Designing a minibinder against a START-like domain protein

A tryptophan on a beta strand is the most distinctive residue of this site on the target, a START-like domain-containing protein from Bacteroidota. Together with a phenylalanine and an isoleucine from a nearby helix, it forms a hydrophobic patch bordered by charged side chains. All structures and binding effects described here were predicted by computation, and none was measured experimentally.

Target sequence: MSAYKKFTLEYGFKTTPRLLYTAISTPEGLSRWFADMVMTEEDDIFTFKWEDSEQKARLTRFKENEFVQFTWLDDERGERFIEMHIQNEPVSSEVALIITDHSEDIDLDFSQRIWDAQVKKLQRLFNA

Starting minibinder: SKEKLKGLSPKEQLEVLLMRPAQYVILIDAAETPQEVLDAAEEFARWVRRNYEDDNPNGILQIAKVYAHAAKVIEELKAAQ

Predicted complex (target, then binder):
């Protein structure tokens, strides 16, 4: 049985789905908030670098202006992915970013702290 | 904790030790006060000491690197006051 459990977080943005999608789907966009440097190989392998660490993921699923899903290459079972889904709010001009990630129960609060810090940086790009 | 890491190979334990400091750098960069920066750096140092032996060279190196980064951010925050 996997020790990792799925969880979701939701954040609000005052921007368009197109601009938010660019920020979550491109090396240039992701390098502004998610990692220190982001590079791609063969169109679907993303290398994320932080300090002395790097992590590789495959962009396994996506739909323009709606979502991306990255599956970590170092996960032999392929069960751990991150997904970022853009949802228009029908009654307002705001969009929601819904993040799906995986964590062991003991690390859940820490994982949320990390996402809060990263998303705060992303929100500042849109004056949120 | 140390029990979580005991099931990992030495290579896997090293990979965790290299990834975890990057996460604390993320927290440090998002901090709004010098005290928040210091608290995060000290939390990382405690995490290393709970999970690795006190004289582990890689643990010592990562603690030093995170504190060096924290010091830089503290100086930047104080200059912006």
């Amino acid at each position: 049985m996997s020790a990792y459990k799925k969880f979701t977080l939701e954040y609000g943005f005052k921007t368009t789905p197109r601009l938010l999608y660019t920020a979550i789907s491109t090396p240039e966009g992701l390098s502004r908030w998610f990692a220190d440097m982001v590079m791609t190989e063969e169109d679907d392998i993303f290398t994320f670098k932080w300090e002395d660490s790097e992590q590789k993921a495959r962009l396994t699923r996506f739909k323009e202006n709606e979502f991306v899903q990255f599956t970590w290459l170092d996960d032999e079972r392929g069960e751990r992915f991150i997904e970022m889904h853009i949802q228009n709010e029908p009654v307002s001009s705001e969009v929601a970013l819904i993040i799906t990630d995986h964590s062991e129960d003991i690390d859940l609060d820490f994982s949320q702290r990390i996402w809060d810090a990263q998303v705060k940086k992303l929100q500042r790009l849109f004056n949120a | 904790s140390k029990e979580k890491l005991k099931g990992l190979s030495p290579k896997e334990q090293l990979e965790v030790l290299l990834m975890r400091p990057a996460q604390y750098v993320i927290l440090i960069d998002a901090a709004e006060t010098p005290q928040e920066v210091l608290d995060a750096a000290e939390e990382f140092a405690r995490w290393v000491r709970r999970n690795y032996e006190d004289d582990n060279p890689n643990g010592i190196l990562q603690i030093a690197k995170v504190y060096a980064h924290a010091a830089k951010v503290i100086e930047e925050l104080k200059a912006a006051q």

The binder's second helix supplied most of the starting interface. Its M19, A22 and I26 lay against target W50, while its R20, Q23, Y24 and L27 gathered around target F110. Salt bridges surrounded this patch. Each candidate was built from, and compared with, the parent sequence, meaning the best design up to that point.

The first candidate, Q23V+I26W, was predicted to destabilize the complex severely. In the parent, binder Q23 touched target F110 and I114, and binder I26 sat among target W50, I114 and Q118. The candidate could not be placed reliably. Shortening one side chain while enlarging another a turn away may have spoiled the fit, though neither change was isolated.

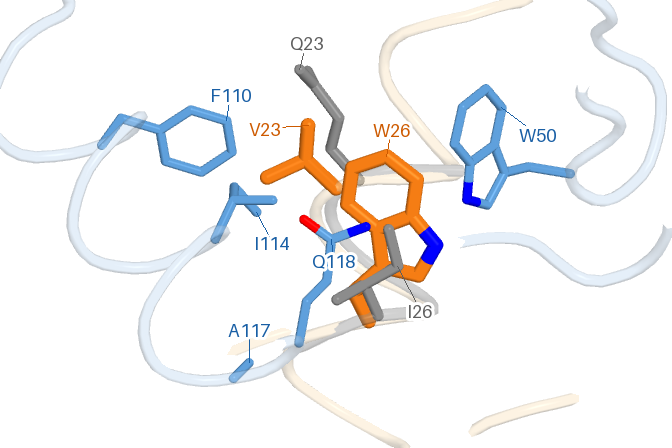
Q23V+I26W is overlaid on the parent's pose, with old side chains in gray, new ones in orange, and target W50, F110, I114 and Q118 in blue. Throughout, dashed lines are the polar contacts of just the one model drawn; the text goes by what most predictions agree on, which may be fewer bonds.

With A22Y+I26E, predicted binding was much weaker. Binder A22 had rested on target W50, and the tyrosine also reached target E51 and hydrogen-bonded to D36. Glutamate at position 26 exchanged the isoleucine's packing for a salt bridge to target K121, and the binder shifted. The new polar contacts apparently could not replace a hydrophobic fit.

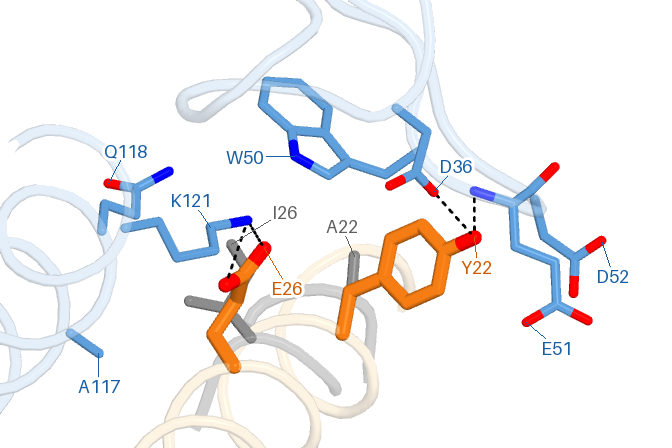
A22Y+I26E is shown with target D36, W50, E51 and K121.

V25R+I26W was computed to be unfavorable. Arginine kept the valine's contact with target E51 and added a salt bridge to it, while tryptophan touched target W50, I114 and Q118 just as isoleucine had. These contacts do not explain the loss, although the large indole ring may have fitted the same space less comfortably.

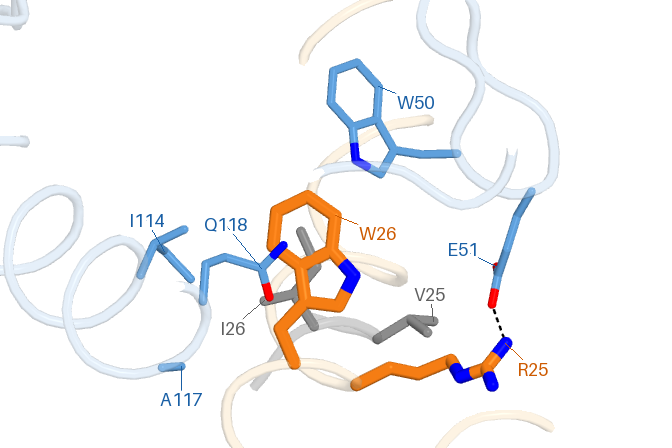
V25R+I26W is shown beside target W50, E51, I114 and Q118.

The A22I+Q23I candidate was predicted to bind far worse. No dependable arrangement emerged once isoleucines replaced the alanine against target W50 and the glutamine against target F110 and I114. Isoleucine branches close to the backbone, so it may be hard to accommodate where a helix lies snugly against its partner.

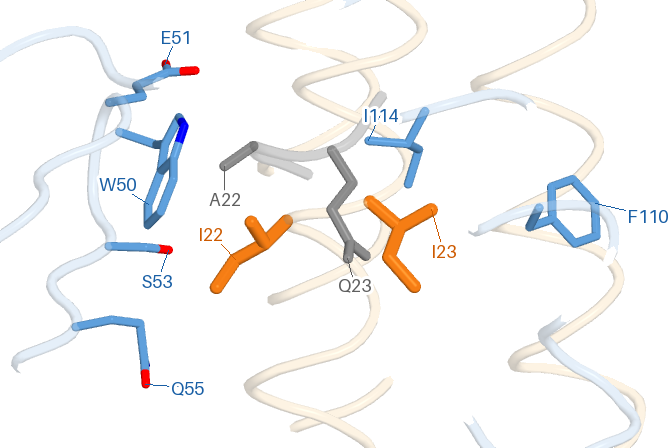
A22I+Q23I is shown near target W50, F110 and I114.

K4Y+V16I left predicted binding about the same. Binder K4, on the first helix, had formed salt bridges with target E104 and D107, whereas tyrosine simply leaned on E104. Position 16 made no steady contact before or after. The lysine's bridges therefore seemed replaceable, but without a gain the starting design remained the parent sequence.

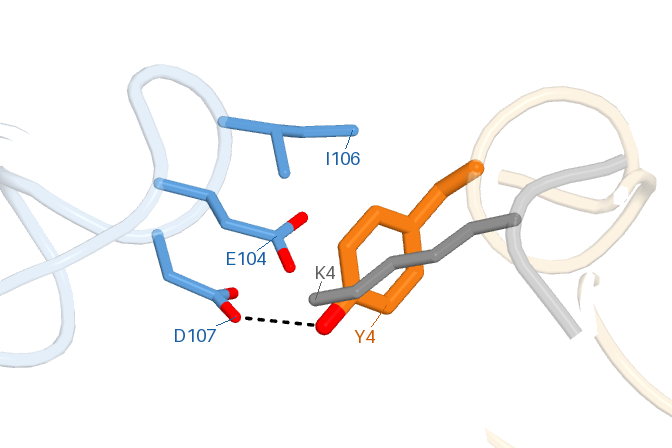
K4Y is shown with target E104, I106 and D107.

K4M+L27F was predicted to destabilize the complex. Methionine gave up the lysine's salt bridges and only grazed target D107. Phenylalanine kept the leucine's contacts with target F110, R113 and I114 and added A117. Backbone hydrogen bonds to target R124 appeared, but binder V25 lost target E51 and binder I26 lost target I114. The larger ring may have nudged the helix out of its seat.

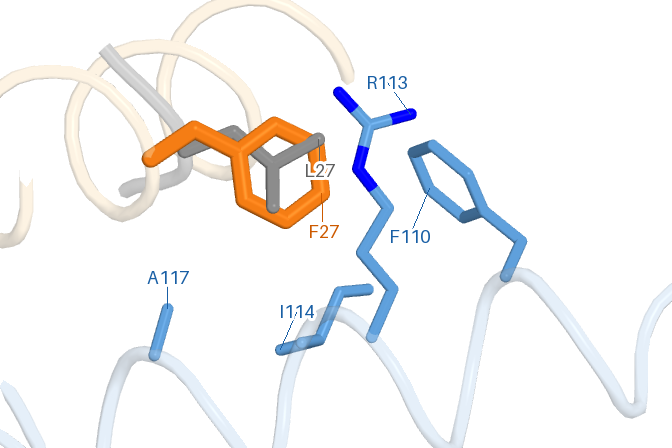
L27F is shown among target F110, R113, I114 and A117.

K4H+I26V was computed to be roughly neutral and was not kept. Histidine made a hydrogen bond to target E104 in place of the salt bridges. The shorter valine no longer reached target W50 or I114, lying instead on A117 and Q118, and binder Q62 gained a hydrogen bond to target D52. A smaller aliphatic residue thus seemed tolerable at position 26, at least in this pairing.

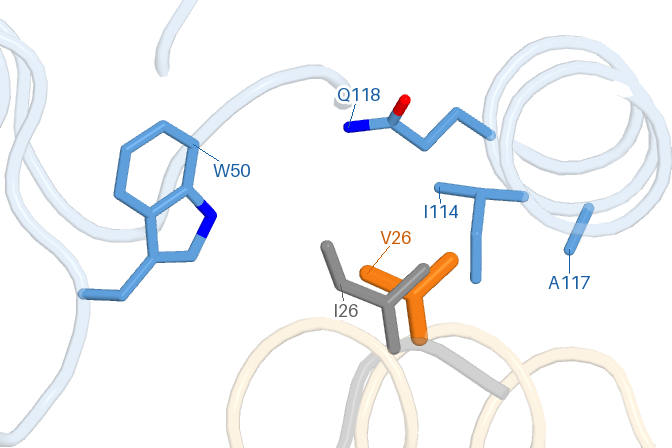
I26V is shown with target W50, I114, A117 and Q118.

For R20A+Y24V, predicted binding was far weaker. Both original side chains had lain against target F110, and their shorter replacements yielded no trustworthy pose. Arginine's long hydrocarbon stem can cover an aromatic ring, as can tyrosine, so trimming both probably left that phenylalanine poorly buried.

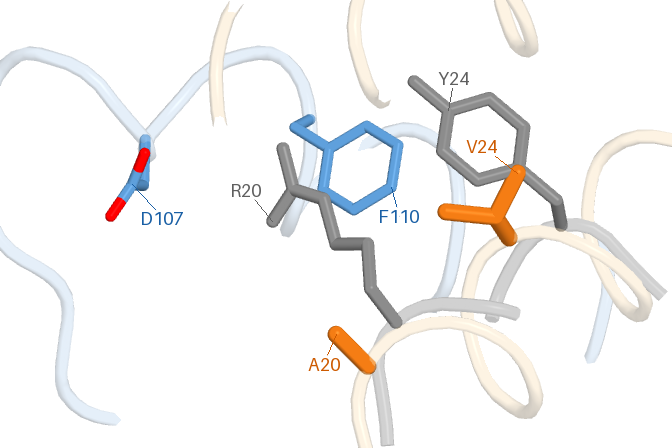
R20A+Y24V is shown beside target D107 and F110.

L27A+A30L was computed to be strongly unfavorable. Binder L27 had spanned target F110, R113 and I114, while binder A30 sat against target A117 and made a backbone hydrogen bond to K120. The candidate's position on the target was uncertain. Moving the bulk one turn along the helix plausibly opened a gap at one place and crowded the other.

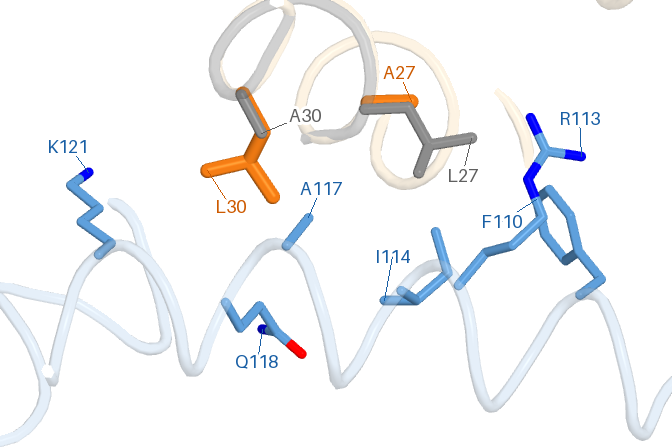
L27A+A30L is overlaid on the parent's pose near target F110, R113, I114 and A117.

M19L+L27F was predicted to bind worse. Binder M19 had contacted target W50, S53 and Q55, but leucine only brushed the latter two. Phenylalanine again added target A117, with the same gains and losses along the helix as in K4M+L27F. That recurrence points toward L27F as the cause, although it was never tested alone.

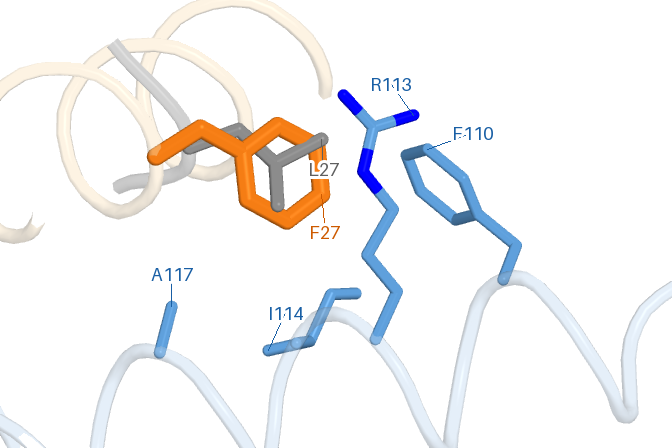
L27F is shown against target F110, R113, I114 and A117.

The pair L27V+K65L was predicted to destabilize the complex greatly. Valine retained only target R113, losing F110 and I114, and leucine at position 65 removed the fourth helix's salt bridge to target D52. Binder K4 also lost its bridge to target E104, and binder I26 its contact with target Q118. Reduced hydrophobic burial and lost charge pairing could both have contributed.

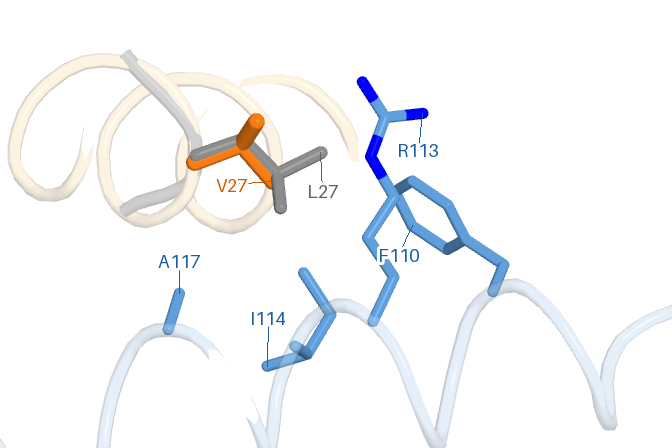
L27V is shown with target F110, R113, I114 and A117.

Predicted binding was also much weaker for R20Y+E43W. In the parent, binder R20 lay on target F110 and binder E43 paired with target R113. The candidate gave no reliable pose to inspect, but tryptophan cannot supply glutamate's negative charge, and two rigid rings may have crowded this edge of the site.

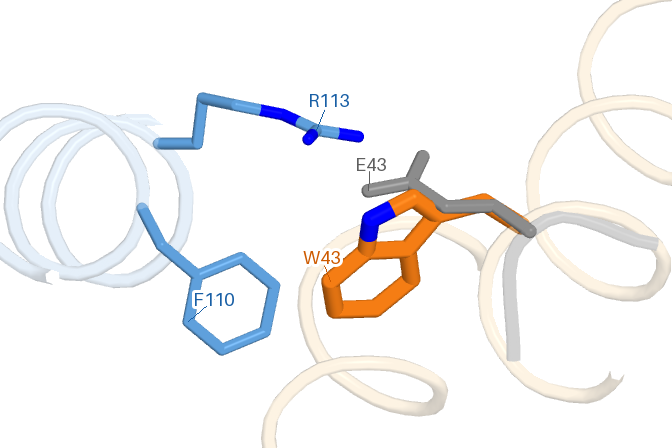
E43W is overlaid on the parent's pose beside target F110 and R113.

K4R+A30D was predicted to stabilize the complex and became the parent sequence. Arginine preserved the salt bridges to target E104 and D107. Aspartate stayed against target A117 and formed a salt bridge with K120, where alanine had offered a backbone hydrogen bond. Elsewhere, binder L18 gained contact with target D52 and S53, and binder Q62 hydrogen-bonded to that same D52, though binder I26 lost target I114. Better charge pairing is a plausible reason for the gain, but the credit belongs to the two changes jointly.

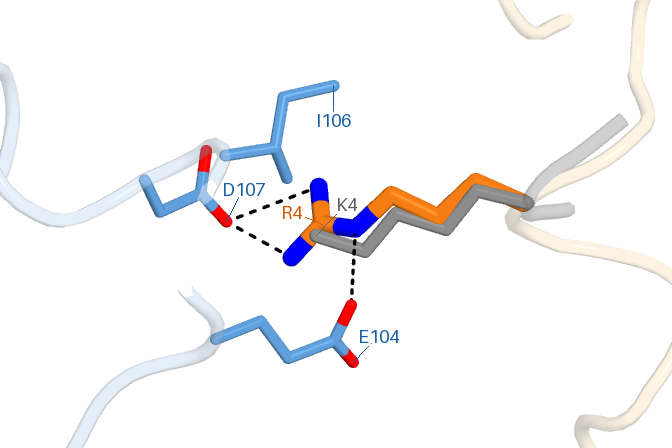
K4R is shown with target E104, I106 and D107.

Against this new parent, R20I+D30E was computed to be highly unfavorable. Binder R20 had been both covering target F110 and bridging to D107, and isoleucine could not keep that bridge. Glutamate preserved the charge at position 30, but its extra length may have suited target A117 and K120 poorly. With no credible pose, both explanations remained tentative.

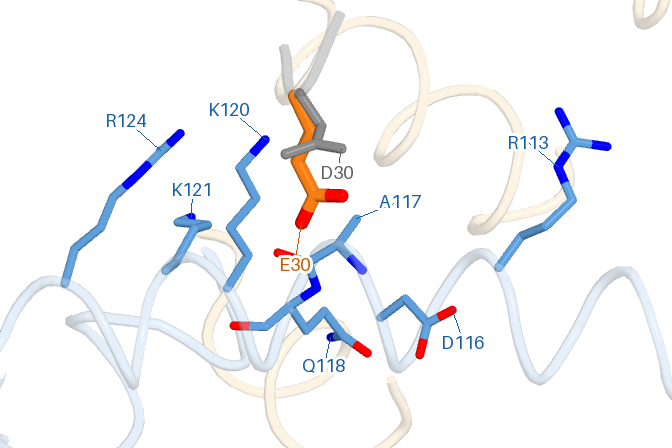
D30E is overlaid on the parent's pose near target D116, A117, K120 and K121.

I26F+Q62K was predicted to bind much worse. The parent's I26 touched target Q118, and its Q62 hydrogen-bonded to target D52. Lysine could in principle pair with that aspartate, yet no well-defined complex emerged. Every candidate with an aromatic residue at position 26 had now lost ground, suggesting limited room there.

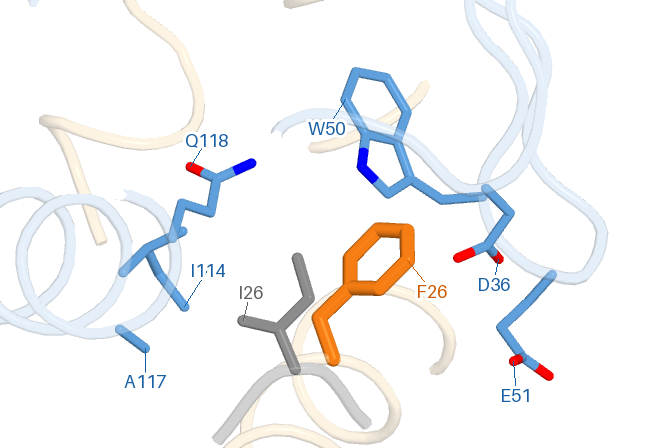
I26F is overlaid on the parent's pose among target W50, I114, A117 and Q118.

With M19L+P21A, predicted binding was stronger, and both changes joined the parent sequence. Leucine settled against target Q55, whereas methionine had touched target W50 and S53, and binder R4 added packing against target E104. Position 21 had no steady target contact in either form, so the contacts explain little. Alanine favors a helix more than proline does and may have steadied the binding helix. M19L had also appeared in a weaker candidate, so its own contribution was unclear.

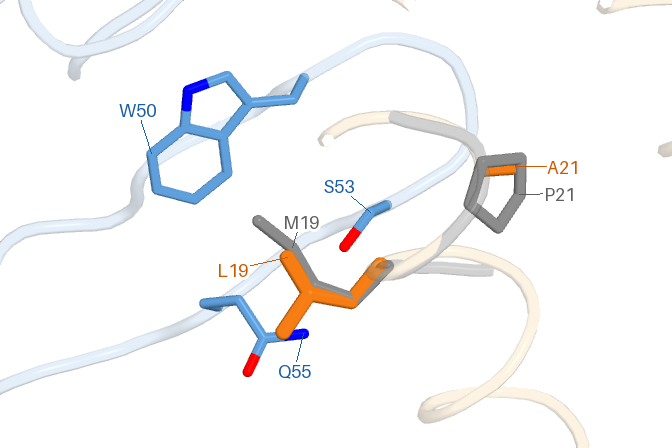
M19L+P21A is shown with target W50, S53 and Q55.

R4M+E32D made little difference to predicted binding and was not carried forward. Methionine lost the arginine's salt bridges to target E104 and D107 but lay against E104 and the target's own Y4. Aspartate in the binder's loop kept the glutamate's bridge to target K120. Position 4 again seemed able to manage without a positive charge.

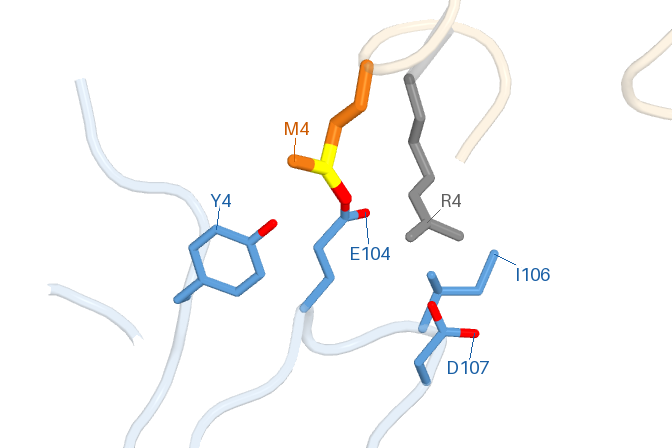
R4M is shown beside target Y4, E104, I106 and D107.

The best design overall carried K4R+M19L+P21A+A30D. It was predicted to bind far better than the starting minibinder, and its interface was modelled with confidence.

Final sequence: SKERLKGLSPKEQLEVLLLRAAQYVILIDDAETPQEVLDAAEEFARWVRRNYEDDNPNGILQIAKVYAHAAKVIEELKAAQ

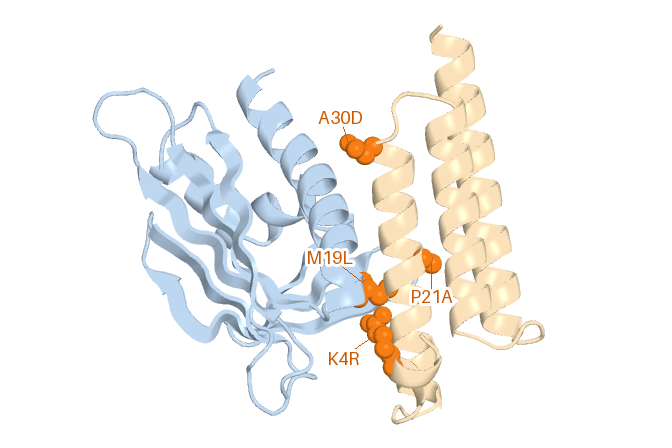
The final complex is shown with the target in pale blue, the binder in pale orange, and the side chains that differ from the start as orange spheres.

For this target, the predictions favored a helix fitted closely to target W50, F110 and I114. On the binder, that meant a small alanine at 22, glutamine at 23, a modest aliphatic residue such as isoleucine or valine at 26, and leucine at 27, with the long side chains of R20 and Y24 covering target F110. Leucine at 19 was favored together with alanine at 21.

Around that core, the predictions favored complementary polar groups: binder D30 and an acidic residue at 32 facing target K120, binder E43 facing target R113, binder R20 facing target D107, and binder Q62 and K65 facing target D52. Arginine at position 4 suited target E104 and D107, although that position tolerated variety. Because changes came in pairs, the warnings are inferences, but the predictions argued against aromatic or acidic residues at 26, larger or smaller replacements for L27, added bulk at 22, and the loss of R20. New contacts often failed to improve predicted binding when the close fit of the central helix was disturbed.